Designing a nanobody against a PTS glucose transporter subunit IIA

The target is subunit IIA of a PTS glucose transporter from Verrucomicrobiota, or possibly one domain of it. The binder is a nanobody (VHH), and both chains are numbered sequentially, without an antibody numbering scheme.

Target sequence: MVEEDMLVSDLLSPEQIKLELTSTTRLEAIYEVALLLEHHPCVVELQSFYQAVVARERLQSTYVGEGVAFPHARTDFVKDMVIAVGRSSQGIYFGDAERKVSLIFLLGTPKRLTSHYLALVGGLARLVKDTTVRTQLIQAPTAERFIAVLEEAEKRI

Starting design: EVQLVESGGGLVQPGGSLRLSCAASGRTSDVVLNGWFRQAPGQEREFVALILVNGLFTDYSDSAKGRFTISRDNAKNTVYLQMNSLKPEDTGVYFCAAITAGRYLRTYWGQGTQVTVSS

Predicted starting complex, target first:
């Protein structure tokens, strides 16, 4: 049984964050965020990864409440855990009219890393449950500050 | 600490249904996520389903999609796995998992409940 001490902030660098998405639809927004990973060394094939994420999103919306969504795929089109983040001030609907999203956390997980997948989802859920943290993420003026908010929140626990 | 106790396993014919339960006790307020895993003899434990404690986000393995439903009763601190259209390939020991997000992310496991799908 492996205890995982994985931090979301350790998986992010500023080029993996876009603070103002220009897309207005769910699938376009997911693609805009996926493009942040185009040159990421752990992404084997971006278009295939994106299609896996779309396939998952079409089965069931990945809206997790409070203006946040976790579009994702468990796929070997990534070699290791990856995250990209998009923020939208105008909001993007993730399904029905009441699921307007301001923060998209796009996740990629190789199929072999199931426990890491659980830890990643659990860690993100903890972070975005906190209204203060969500507000600070929405208001962060730079990608570096965005990452710092996550890092500080993870370390306070 | 979180303690997990599974129940509801048993012998069922192909095509049948079972509902597994996982009762949690201890410091359950720190739990952020629950999951179900299964393990057949000689194989690695494999992911079946997960649910966030707010109930809004669930995910399933490819083999579980469309047949299994994970749910949670917060008042009882109990997680369920409704398994429909069972196949012999679903045979195994089913483990409940709880992930706490305290100072460290930690996974707690139950002792498991046997599910056998056989004619």

The site includes the target's helical stretch from T114 to K129, a strand carrying H72 and R74, helical R56 and the loop around V64. Nothing here is measured in a lab: the structures are computed, and every effect is judged from those predictions. Each candidate makes its swaps in the binder and is compared with the running best, initially the starting design.

Candidate 1. In the binder, V53 in CDR2 has no steady contact with the target, while I99 in CDR3 packs against target L118. What do V53W and I99V do together? Result: The candidate is predicted to bind more tightly and becomes the running best. W53 reaches target A125 and K129, and V99 keeps the L118 contact. The broad tryptophan ring plausibly covers helix surface that valine cannot reach, though this pair alone cannot divide the credit.

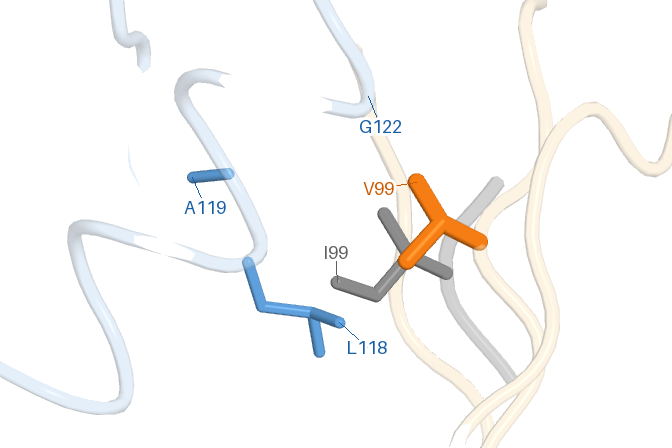
I99V near target L118, A119 and G122, with the old side chain in gray, the new one in orange and target residues in blue. In every panel, a dashed line is a polar contact in that particular model; the text goes by what most predictions agree on, which may be fewer bonds.

Candidate 2. Binder L50 in CDR2 rests on target Y117, and T107 in CDR3 only grazes target M1 and L118. How does the design fare with L50R and T107D? Result: It scores far below the running best and is dropped. The model finds no reliable binding arrangement, so new contacts cannot be read. Placing charges beside a largely nonpolar patch may be costly, but either swap could be responsible.

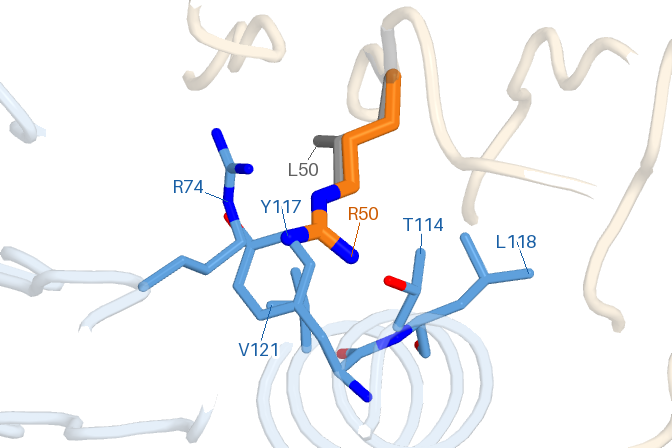
L50R, with the variant laid onto the earlier design's pose, near target R74, T114, Y117, L118 and V121.

Candidate 3. Binder L52 in CDR2 touches target V64 and A125, while L105 in CDR3 lies over target G122 and G123. What follows from L52H and L105I? Result: Predicted binding is weaker, and neither swap is kept. H52 meets target A125 and V128 but leaves V64, and I105 shifts to target E154. Polar histidine and isoleucine, which branches near the backbone, may fit these surfaces less well than leucine.

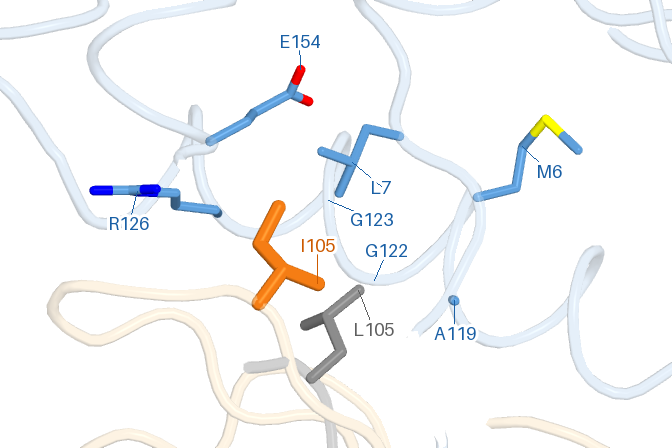
L105I among target residues including A119, G122, G123, R126 and E154.

Candidate 4. In CDR2, binder N54 hydrogen-bonds to the backbone of target V64. Binder D59 forms salt bridges with target R56 and R74 and hydrogen bonds with H72 and Y117. What is the effect of N54R with D59N? Result: The candidate is predicted to bind much more weakly and is set aside. R54 trades the backbone bond for a salt bridge with target E66. N59 keeps its hydrogen bonds but, being neutral, loses the salt bridges. The new ion pair seems a poor exchange for these losses.

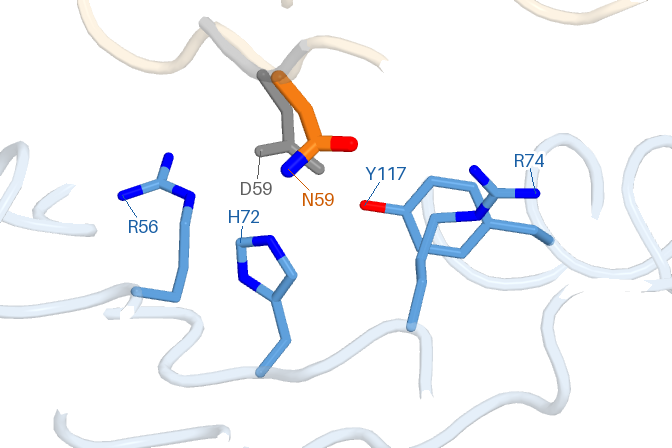
D59N beside target R56, H72, R74 and Y117.

Candidate 5. Binder D59 pairs with the target's arginines, and A101 in CDR3 sits against target R126. What if D59N is combined with A101V? Result: This pair is predicted to be harmful, so the running best stands. N59 hydrogen-bonds to target R56, H72 and Y117, and V101 still touches R126. Hydrogen bonds probably cannot replace the charge attraction, although the bulkier valine may also contribute.

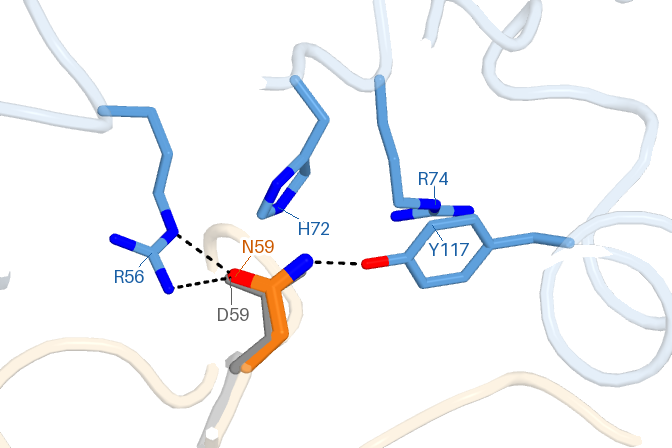
D59N with target R56, H72, R74 and Y117 around it.

Candidate 6. Binder L33 in CDR1 contacts target L118 and V121, while F57 in CDR2 nestles among target T62, V64, F70 and H72. How do L33K and F57W compare? Result: The candidate scores well below the running best and is discarded. K33 hydrogen-bonds to the L118 backbone and touches target G122, but leaves V121. W57 gains V121 and loses F70. A charge on the nonpolar helix face, an oversized ring, or both could explain the large drop.

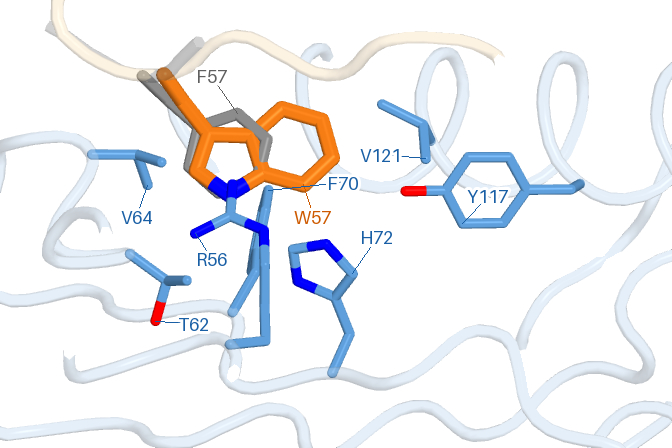
F57W among target residues including T62, V64, F70, H72 and V121.

Candidate 7. Binder F57 occupies the pocket by target F70, close to where binder D59 meets target R56 and R74. What happens with F57L and D59Y? Result: Binding is predicted to be far weaker, and the pair is not kept. L57 retains only target T62 and V64. Y59 lies against target R56, H72, R74 and Y117 without the old salt bridges or hydrogen bonds. The likely cost is a less filled pocket combined with lost charge pairing.

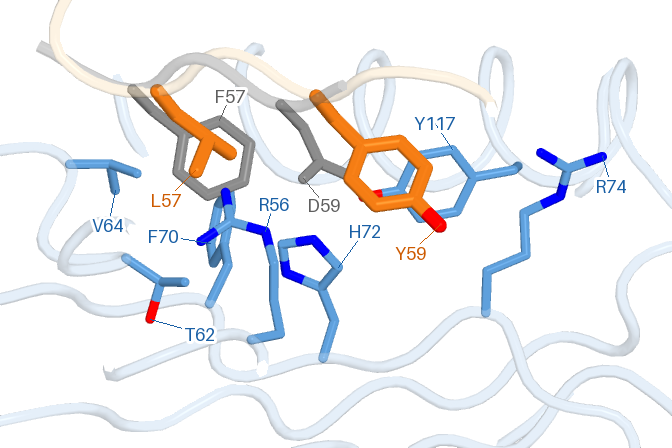
F57L and D59Y near target R56, T62, V64, F70, H72, R74 and Y117.

Candidate 8. Binder D59 faces the target's arginines, while T107 only brushes target M1 and L118. Where do D59K and T107I leave the design? Result: It scores below the running best, which stays in place. I107 picks up target A119. K59 keeps a hydrogen bond to target H72 but brings a positive charge close to R56. Repulsion in place of attraction is a reasonable explanation, though the swaps are not separated.

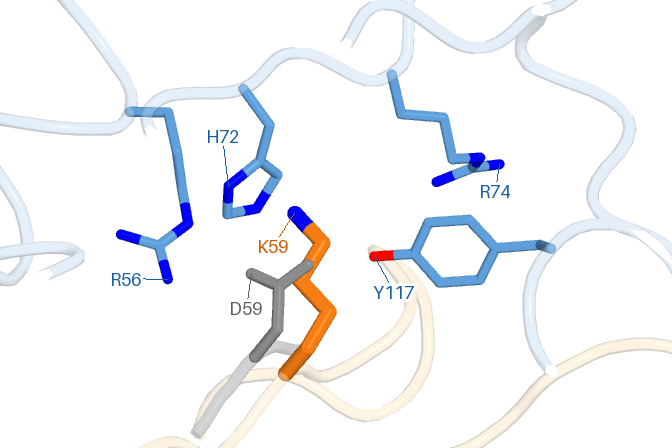
D59K beside target R56, H72, R74 and Y117.

Candidate 9. In CDR3, binder T100 makes no lasting target contact, and A101 leans on target R126. What comes of T100D and A101G? Result: The pair is predicted to be helpful, and both swaps enter the running best. D100 also lacks a steady contact, and G101 hardly reaches R126, so contacts do not explain the gain. Glycine may let the loop adopt a more comfortable shape.

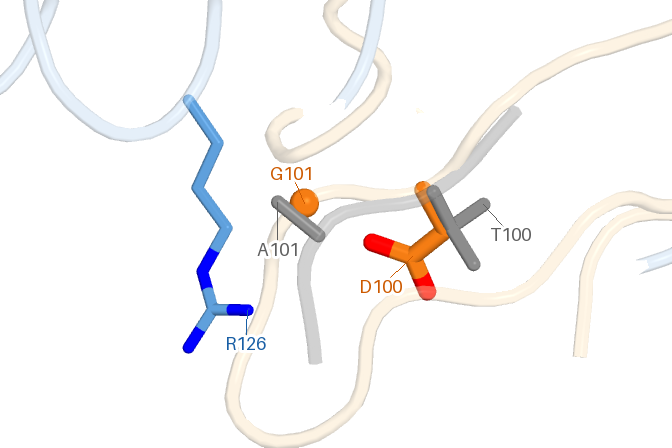
A101G and T100D, with target R126.

Candidate 10. Binder V31 in CDR1 just skims target K129. Does V31I make a difference? Result: The swap is predicted to be harmless, scoring about level with the running best, and is not carried forward. I31 also just skims K129, so the added carbon apparently finds little to pack against.

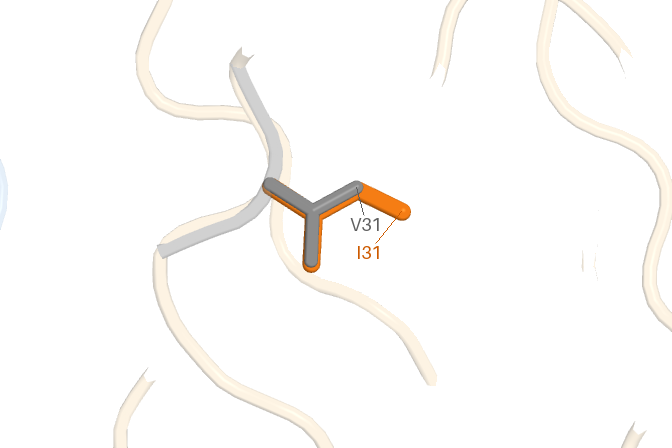
V31I, with no target residue close enough to be drawn.

Candidate 11. Binder W53 covers target A125 and K129, and F57 contacts target T62, V64, F70 and H72. What do W53V and F57A do? Result: The candidate is predicted to bind more weakly and is dropped. V53 has no steady contact, and A57 scarcely reaches V64. Lost aromatic packing is the likely cause, but the share of each position is unknown.

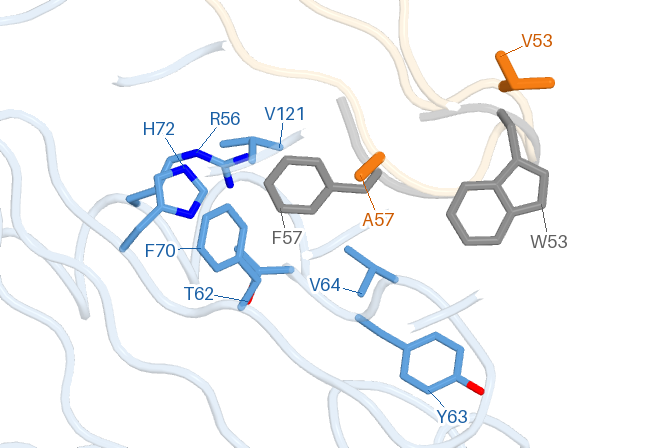
F57A and W53V, with target residues including T62, V64, F70 and H72.

Candidate 12. Binder G101 makes only a glancing contact with target R126. What does G101A do by itself? Result: It scores below the running best, so glycine stays. A101 regains the packing against R126, which shows that an added contact need not improve the prediction. This credits glycine with at least part of candidate 9's gain and fits the outcome with valine in candidate 5. The loop may need flexibility or room here.

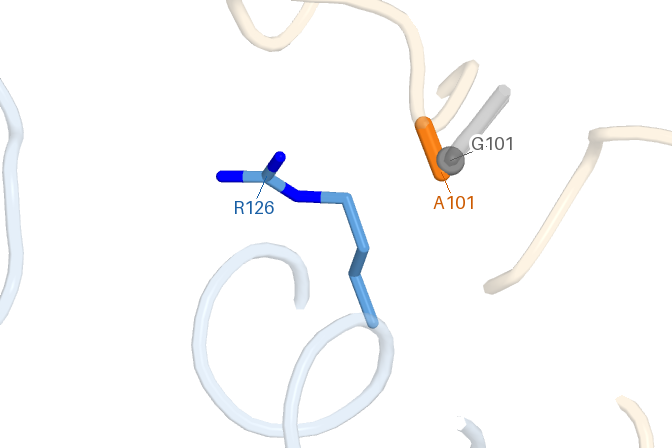
G101A next to target R126.

Candidate 13. Binder L33 sits on target L118 and V121. How does L33V fare? Result: Predicted binding is tighter, making this the running best. V33 keeps both contacts and adds target G122. Elsewhere, binder F37 gains target S115 and binder L50 gains V121. A shorter nonpolar side chain may let the binder settle closer to the helix, which long, charged lysine would be unlikely to allow.

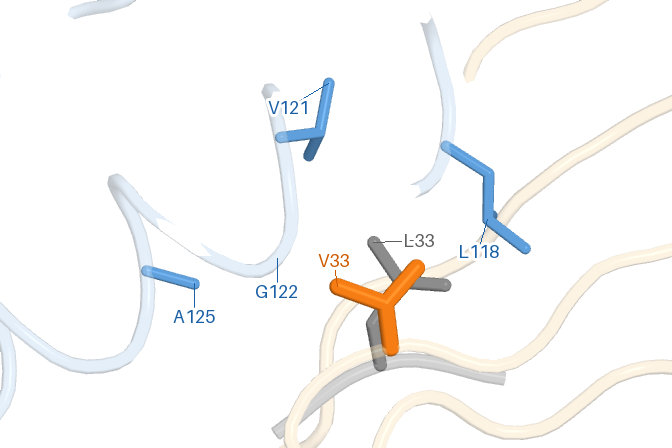
L33V against target L118, V121, G122 and A125.

Candidate 14. The ring of binder F57 is surrounded by target T62, V64, F70 and H72. What does adding a hydroxyl through F57Y do? Result: The swap is predicted to be harmful and is not kept. Y57 hydrogen-bonds to target H72 and Y117 but loses F70, and binder D62 loses its salt bridge with target K111. Every replacement tried at position 57 gives up F70, suggesting that phenylalanine's fit matters more than extra hydrogen bonds.

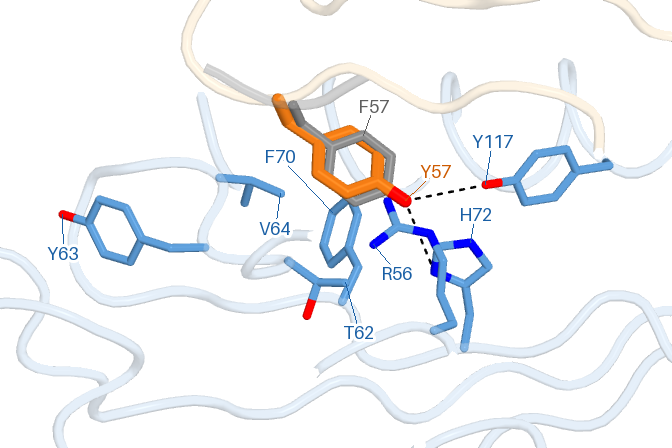
F57Y among target residues including T62, V64, F70, H72 and Y117.

Candidate 15. Binder W53 lies across target A125 and K129. What is the effect of W53V alone? Result: The candidate is predicted to bind more weakly, so tryptophan remains. V53 loses both contacts, and binder V32 also leaves A125. This isolates a benefit of tryptophan, probably from covering that end of the helix.

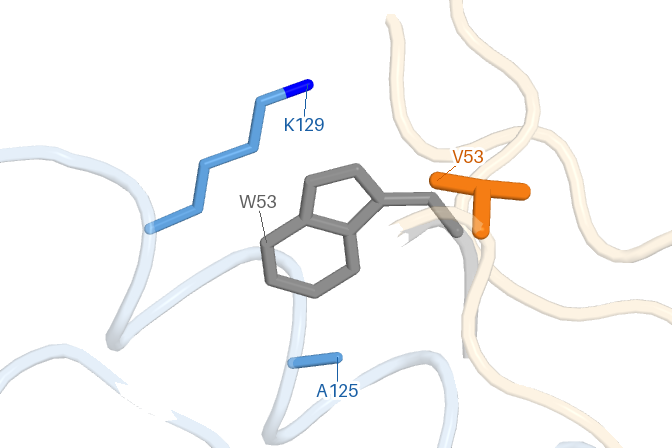
W53V near target A125 and K129.

The overall best is candidate 13, which carries L33V, V53W, I99V, T100D and A101G. It scores far above the starting design, and its interface is predicted with confidence.

Final design: EVQLVESGGGLVQPGGSLRLSCAASGRTSDVVVNGWFRQAPGQEREFVALILWNGLFTDYSDSAKGRFTISRDNAKNTVYLQMNSLKPEDTGVYFCAAVDGGRYLRTYWGQGTQVTVSS

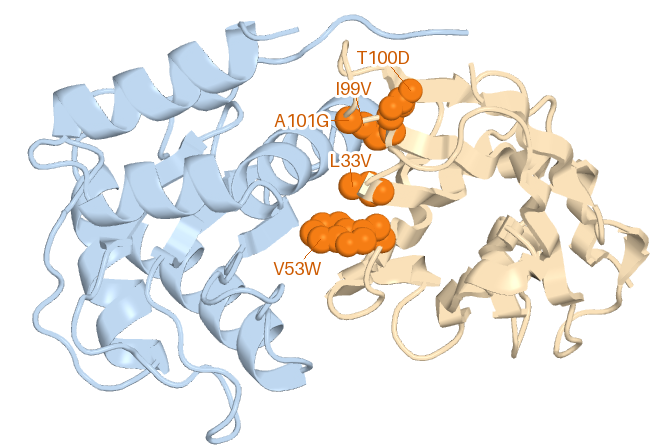
The whole final complex, with the target in pale blue, the binder in pale orange and side chains that differ from the start as orange spheres.

What does this target want from a binder? The predictions favor a close, nonpolar cover for the target helix around Y117, L118, V121 and G122, supplied by binder V33, L50 and V99 with framework F37 and F47. They favor tryptophan at binder position 53 over target A125 and K129, phenylalanine at 57 against target F70, and glycine at 101. I99V and T100D are never tested alone, so their own value is unknown.

On the polar side, the predictions favor keeping binder N54 for the backbone of target V64, and acidic D59, which in the final model pairs with target R56 and hydrogen-bonds to H72 and Y117. Both are changed only alongside other swaps, so this advice is less certain, as is the case against positive charges at binder positions 33, 50 and 59. Single swaps give the clearest guidance on what to avoid: valine at 53, tyrosine at 57 and alanine at 101 are each predicted to weaken binding, even though the last two add contacts.